Researcher: A valine near the end of a helix, its backbone open to hydrogen bonding, marks this site on UPF0213 protein FHW74_001338 from Gammaproteobacteria. The binder is a nanobody, numbered sequentially rather than by an antibody scheme.

The target sequence is: MNCWFLYLIRTADNRLYTGVTTDTARRLLQHQTGKGARALRGKGALTLVFAQQVGERSQALRIEYRIKQLPKREKERLVAGEIALADLFPDLPAPAIRND

The starting binder is: QVQLQESGGGLVQPGGSLRLSCAASGFTFSNYRMSWVRQAPEKGLEWVSTILPDGSYIYYKDSVKGRFTVSRDNAKNTLYLQMNSLKPEDAAQYYCARIAFLQSSYSRSPYDLRGQGTQVTVSS

Modeller: The structures and binding effects I describe are plausible, but all are computed and none is measured. That valine is the target's Val79. The binder's CDR1, CDR2 and nearby framework meet its helix, while CDR3 reaches the strand around the target's Gln52 and a proline-rich tail. Each design is compared with the parent sequence, meaning the best so far.

Researcher: What does serine 105 to proline do in the binder's CDR3?

Modeller: It comes out about level in the prediction, so serine stays. Ser105 only grazes the target's strand and tail, whereas proline rests against the target's Val54, and the binder's Tyr106 picks up the target's Pro93. The added packing brings no evident advantage.

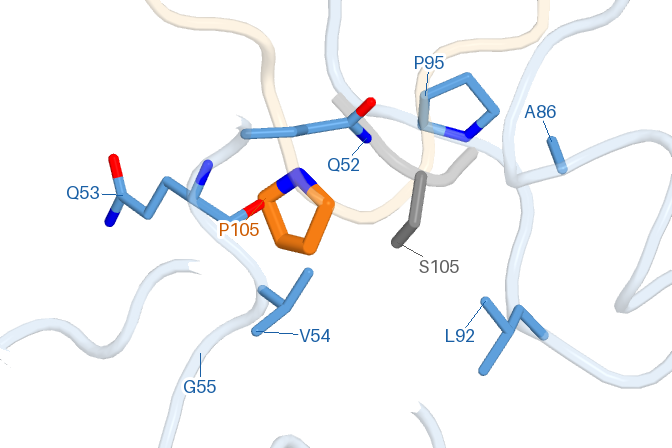
Serine 105 to proline, with the old side chain gray, the new one orange, and target residues including Gln52, Val54 and Pro95 blue. Each close-up shows one of several predicted models, with close polar atoms joined by dashes; the discussion ignores those that don't recur across predictions.

Researcher: And next door, tyrosine 106 to isoleucine?

Modeller: That design falls behind in the prediction and is set aside. Tyr106 lies against Ala94 in the target's tail. With isoleucine, the binder cannot be placed reliably, so there are no new contacts to explain the result.

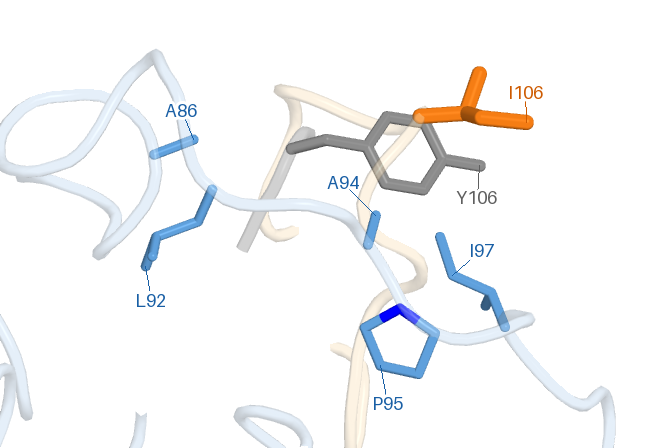
Tyrosine 106 to isoleucine, laid onto the parent's pose near the target's Leu92, Ala94 and Pro95.

Researcher: How does leucine 52 to methionine fare in CDR2?

Modeller: It comes out ahead in the prediction and becomes the parent sequence. The binder's Leu52 hardly reaches the target's Val49 and Val79, but methionine settles against Val79. Its longer, flexible side chain probably closes a gap to that hydrophobic surface.

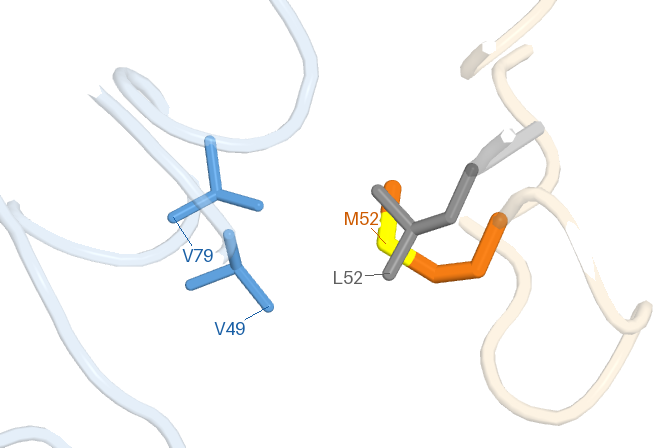
Leucine 52 to methionine, beside the target's Val49 and Val79.

Researcher: What about methionine 52 to isoleucine?

Modeller: The prediction puts it far behind, so methionine stays. The packing against the target's Val79 disappears, and isoleucine finds no lasting contact instead. Being hydrophobic seems insufficient here: isoleucine, like leucine, is branched and shorter than methionine.

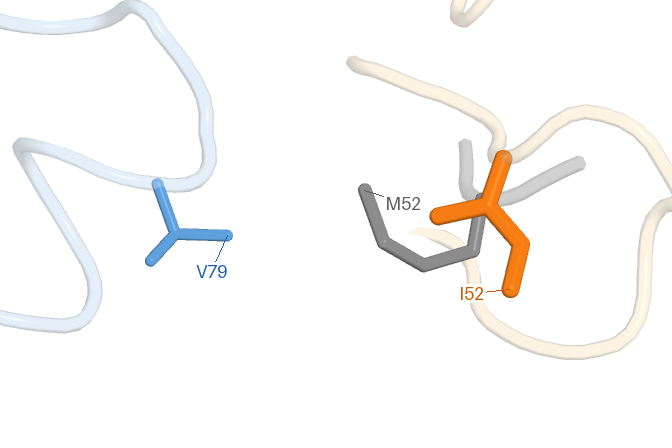
Methionine 52 to isoleucine, beside the target's Val79.

Researcher: With Met52 in the binder, what does tyrosine 106 to isoleucine do?

Modeller: This time it is roughly even in the prediction, and is not carried forward. Tyrosine here lies on the target's Pro95, while isoleucine lies on the adjacent Ala94. The backbone of the binder's Ser104 also gains a hydrogen bond to the target's Gln52. One nonpolar contact with the tail appears to substitute for another.

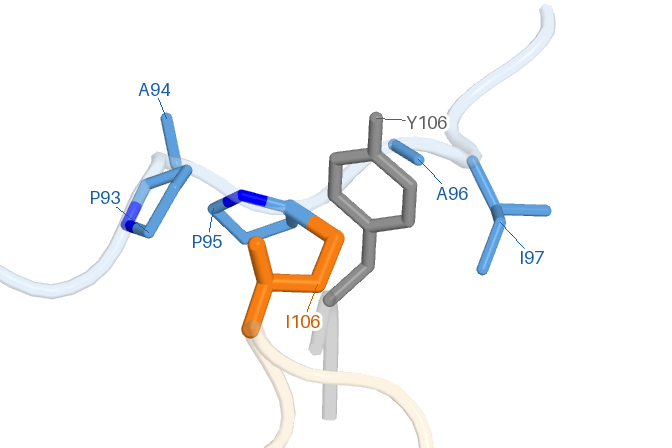
Tyrosine 106 to isoleucine, along the target's Pro93, Ala94 and Pro95.

Researcher: Back in CDR2, what follows from tyrosine 59 to arginine?

Modeller: The design comes out far behind in the prediction and is dropped. Tyr59 hydrogen bonds to the target's Arg10 and Glu76 while lying against Glu76, Val79 and Ala80. Arginine still touches Glu76 and Ala80, but loses Val79 and both hydrogen bonds. A positive charge near Arg10 may also be unwelcome.

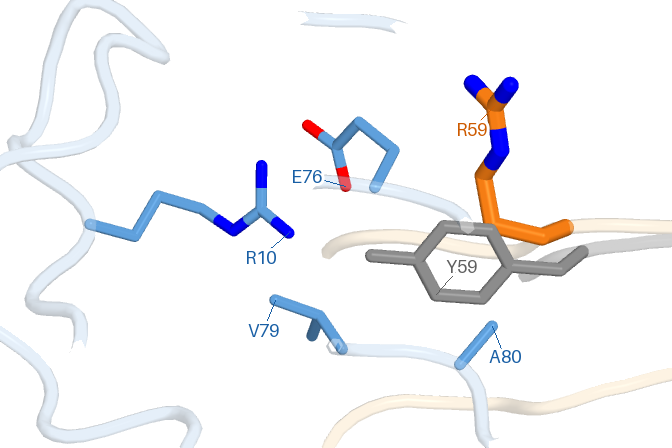
Tyrosine 59 to arginine, among the target's Arg10, Glu76, Val79 and Ala80.

Researcher: And tyrosine 59 to phenylalanine?

Modeller: Also far behind in the prediction, so tyrosine remains. The ring keeps its packing on the target's Glu76, Val79 and Ala80, but without the hydroxyl it cannot bond to Arg10 or Glu76. Further away, the binder's Leu102 loses the target's Phe5, and its Gln103 loses the target's Ala51 and Gln52. Since only the hydroxyl is removed, its bonds probably help seat the whole binder.

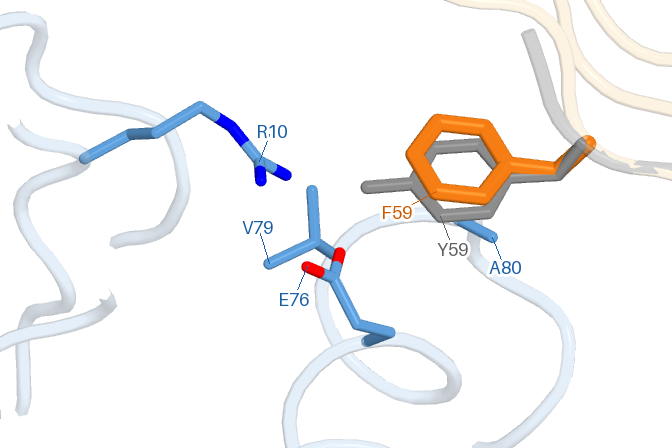
Tyrosine 59 to phenylalanine, with the target's Arg10, Glu76, Val79 and Ala80.

Researcher: What happens with phenylalanine 101 to alanine in CDR3?

Modeller: This design moves ahead in the prediction, and Ala101 joins the parent sequence. Phenylalanine only brushes the target's Leu48 and Ala51, and alanine has no consistent contact, so the contacts do not explain the gain. Shedding a bulky, little-used ring may let the loop settle more easily.

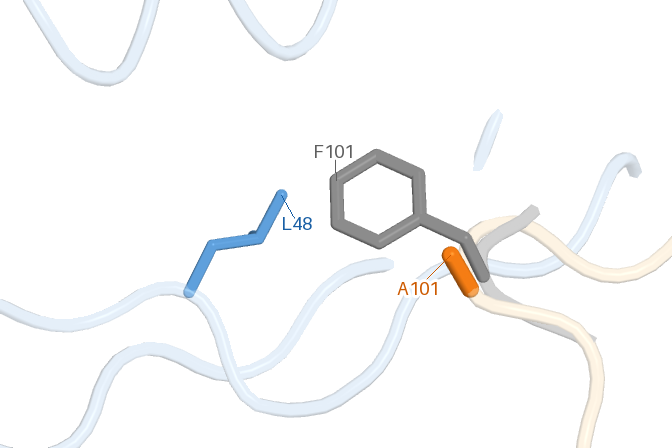
Phenylalanine 101 to alanine, near the target's Leu48.

Researcher: How does tyrosine 106 to isoleucine compare on this parent sequence?

Modeller: The two are about level in the prediction, and tyrosine is kept. It now lies against the target's Val54, Leu92 and Pro93, whereas isoleucine merely skims Gln53 and Pro95. Tyrosine's partners shift between designs, which suggests a loosely defined part of the interface.

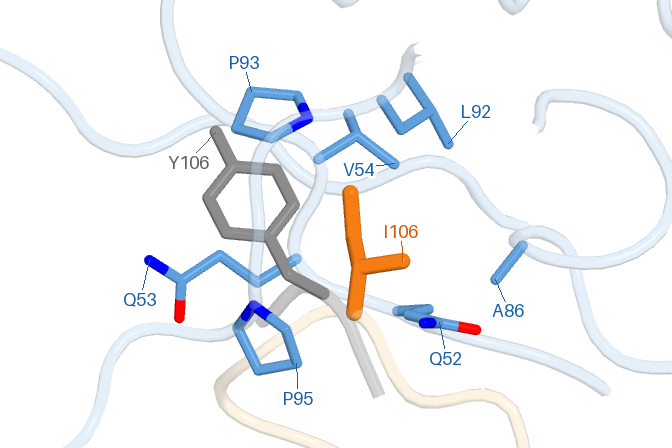
Tyrosine 106 to isoleucine, with the target's Gln53, Val54, Leu92, Pro93 and Pro95.

Researcher: And tyrosine 59 to arginine, now that the binder carries Ala101?

Modeller: It comes out behind in the prediction and is not kept. Again the hydrogen bonds to the target's Arg10 and Glu76 go, along with the Val79 packing. Arginine retains Glu76 and Ala80 and forms a salt bridge with the target's Glu82, apparently too little compensation. Elsewhere, the binder's Ser104 gains a backbone hydrogen bond to the target's Gln52, and its Tyr106 leaves the target's Leu92.

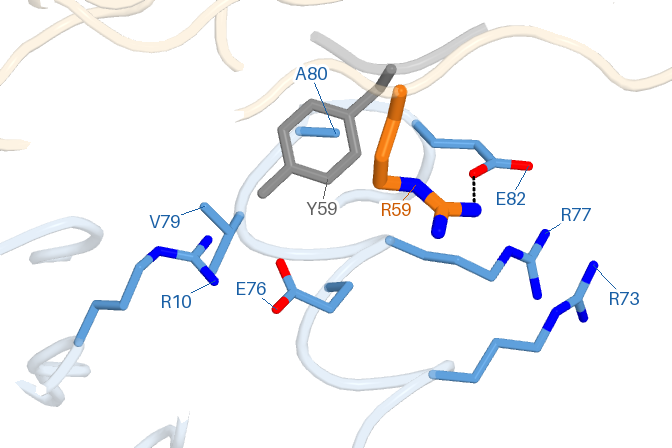
Tyrosine 59 to arginine, with the target's Arg10, Glu76, Val79, Ala80 and Glu82.

Researcher: Where does tyrosine 106 to leucine land?

Modeller: Alongside the parent sequence in the prediction, so nothing changes. Leucine keeps the target's Leu92 and Pro93 and trades Val54 for Gln52 and Pro95. The binder's Arg33 also loses a hydrogen bond to the target's Val49 backbone. An aliphatic side chain seems to suit this largely nonpolar patch about as well as a ring.

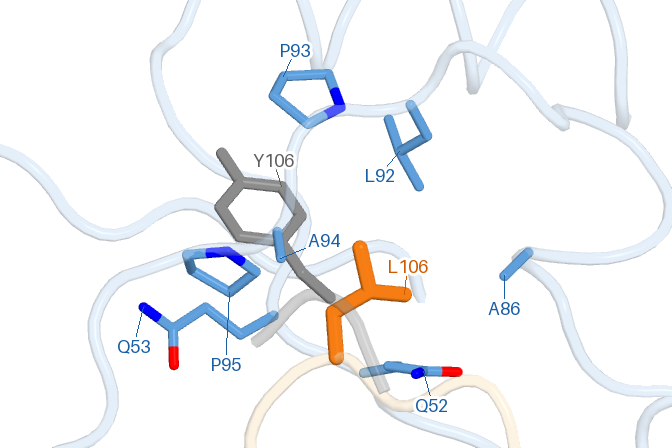
Tyrosine 106 to leucine, beside the target's Gln52, Leu92, Pro93 and Pro95.

Researcher: In CDR1, what does arginine 33 to glycine do?

Modeller: It leaves the design far behind in the prediction, and arginine stays. In the parent sequence, Arg33 hydrogen bonds to the target's backbone at Val49 and Val79, linking strand and helix. Glycine has no side chain to donate those bonds, which may be why no dependable binding arrangement emerges.

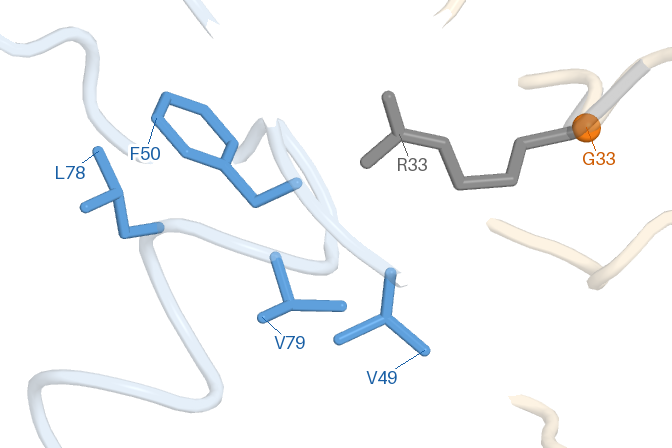
Arginine 33 to glycine, facing the target's Val49, Phe50, Leu78 and Val79.

Researcher: What about tyrosine 106 to valine?

Modeller: The prediction is close to a tie, so the parent sequence stands. Valine rests on the target's Pro95 in place of Val54, Leu92 and Pro93, and the binder's Arg108 loses the target's Ala86. Even a small hydrophobic residue appears adequate in this background.

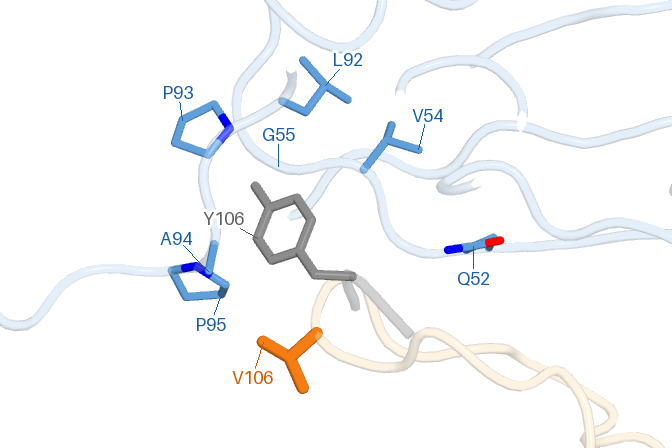
Tyrosine 106 to valine, near the target's Val54, Leu92, Pro93 and Pro95.

Researcher: And glutamine 103 to glycine, in the same loop?

Modeller: That comes out ahead in the prediction and is carried forward. Glutamine's packing on the target's Gln52 goes, but the main-chain hydrogen bond to the target's Ala51 backbone survives. The binder's Tyr106 gains the target's Ala94, while its Leu102 and Arg108 lose the target's Ala51 and Ala86, respectively. These contacts alone do not account for the gain, though glycine's flexibility might ease pairing with the strand.

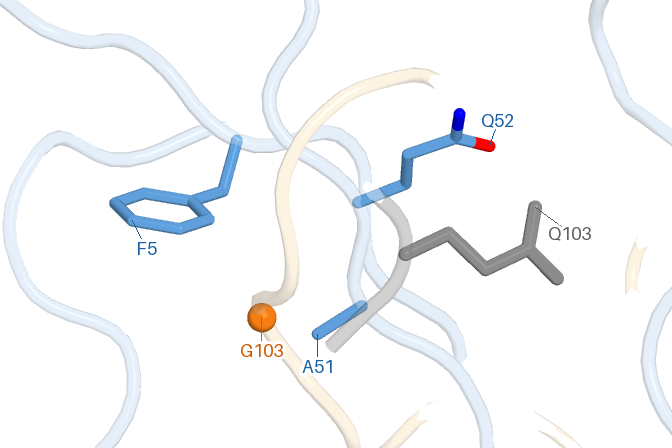
Glutamine 103 to glycine, with the old binder laid onto the new pose near the target's Phe5, Ala51 and Gln52.

Researcher: How does arginine 33 to leucine fare?

Modeller: It drops far behind in the prediction and is discarded. Arginine hydrogen bonds to the target's Val79 backbone, whereas leucine scarcely reaches that residue. The binder's Met52 also loses Val79, and its Tyr57 loses a hydrogen bond to the target's Asn14. A new bond from the binder's Trp47 to the target's Ala80 backbone does not make up for this, nor does Tyr106 meeting the target's Gln52. Together with the glycine design, this suggests a need for a long hydrogen bond donor.

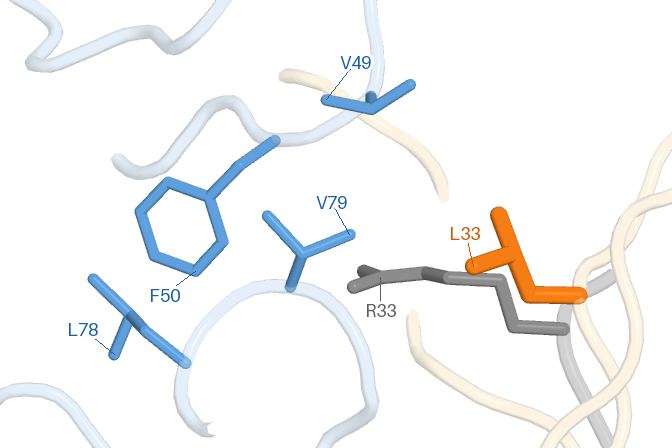
Arginine 33 to leucine, with the target's Val49, Phe50, Leu78 and Val79.

Researcher: What does tyrosine 57 to histidine do in CDR2?

Modeller: It comes out about even in the prediction, and tyrosine stays. Tyr57 lies against the target's Arg10 and Asn14 and hydrogen bonds to the latter, while histidine keeps only Arg10. The binder's Trp47 and Tyr59 also lose packing on the target's Ala80 and Val79, respectively. A flat ring against Arg10 may be enough here.

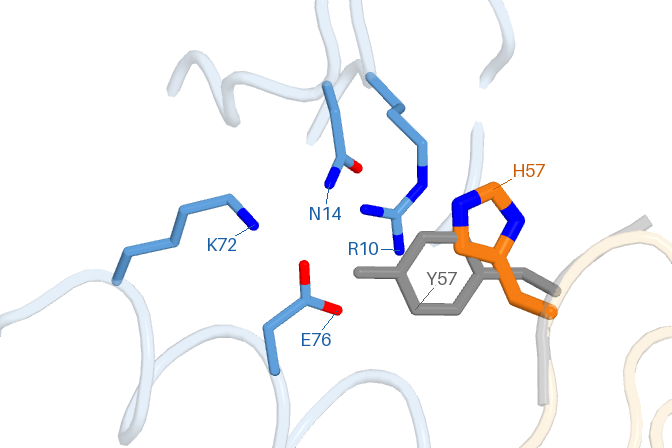
Tyrosine 57 to histidine, beside the target's Arg10 and Asn14.

Researcher: Which design is best overall?

Modeller: The one combining leucine 52 to methionine, phenylalanine 101 to alanine and glutamine 103 to glycine. It comes out far ahead of the start in the prediction, with a confidently modelled interface.

Its sequence is: QVQLQESGGGLVQPGGSLRLSCAASGFTFSNYRMSWVRQAPEKGLEWVSTIMPDGSYIYYKDSVKGRFTVSRDNAKNTLYLQMNSLKPEDAAQYYCARIAALGSSYSRSPYDLRGQGTQVTVSS

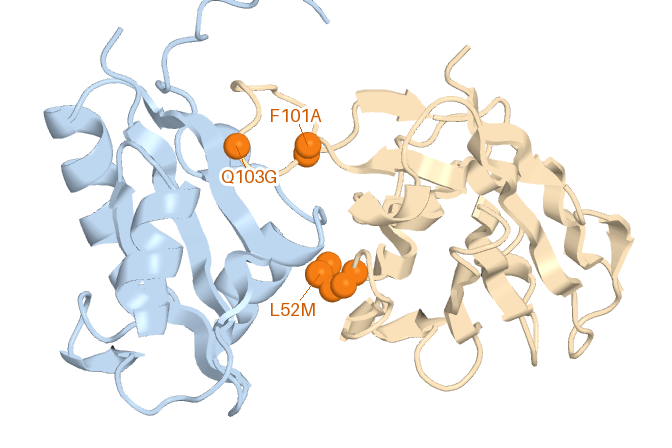
The whole final complex, with the target pale blue, the binder pale orange, and side chains that differ from the start as orange spheres.

Researcher: So what does this target want from a binder?

Modeller: The predictions favor a close fit around the target's Val79. The binder's Arg33 bonds to that residue's backbone, Met52 reaches over to pack against it, and Tyr59 covers the helix while bonding to the target's Arg10 and Glu76. The binder's Trp47 and Thr50 also meet the target's Ala80, though no edit tests them.

In CDR3, the predictions favor small residues at 101 and 103, with the loop's backbone bonding to the target's Ala51 and Gln53. Binder position 57 accepts tyrosine or histidine, and 106 accepts several hydrophobic side chains in designs carrying Met52. The changes to avoid are shorter, branched residues at binder position 52, losing arginine's hydrogen bonding at 33, and giving up the tyrosine hydroxyl at 59, even for a salt bridge.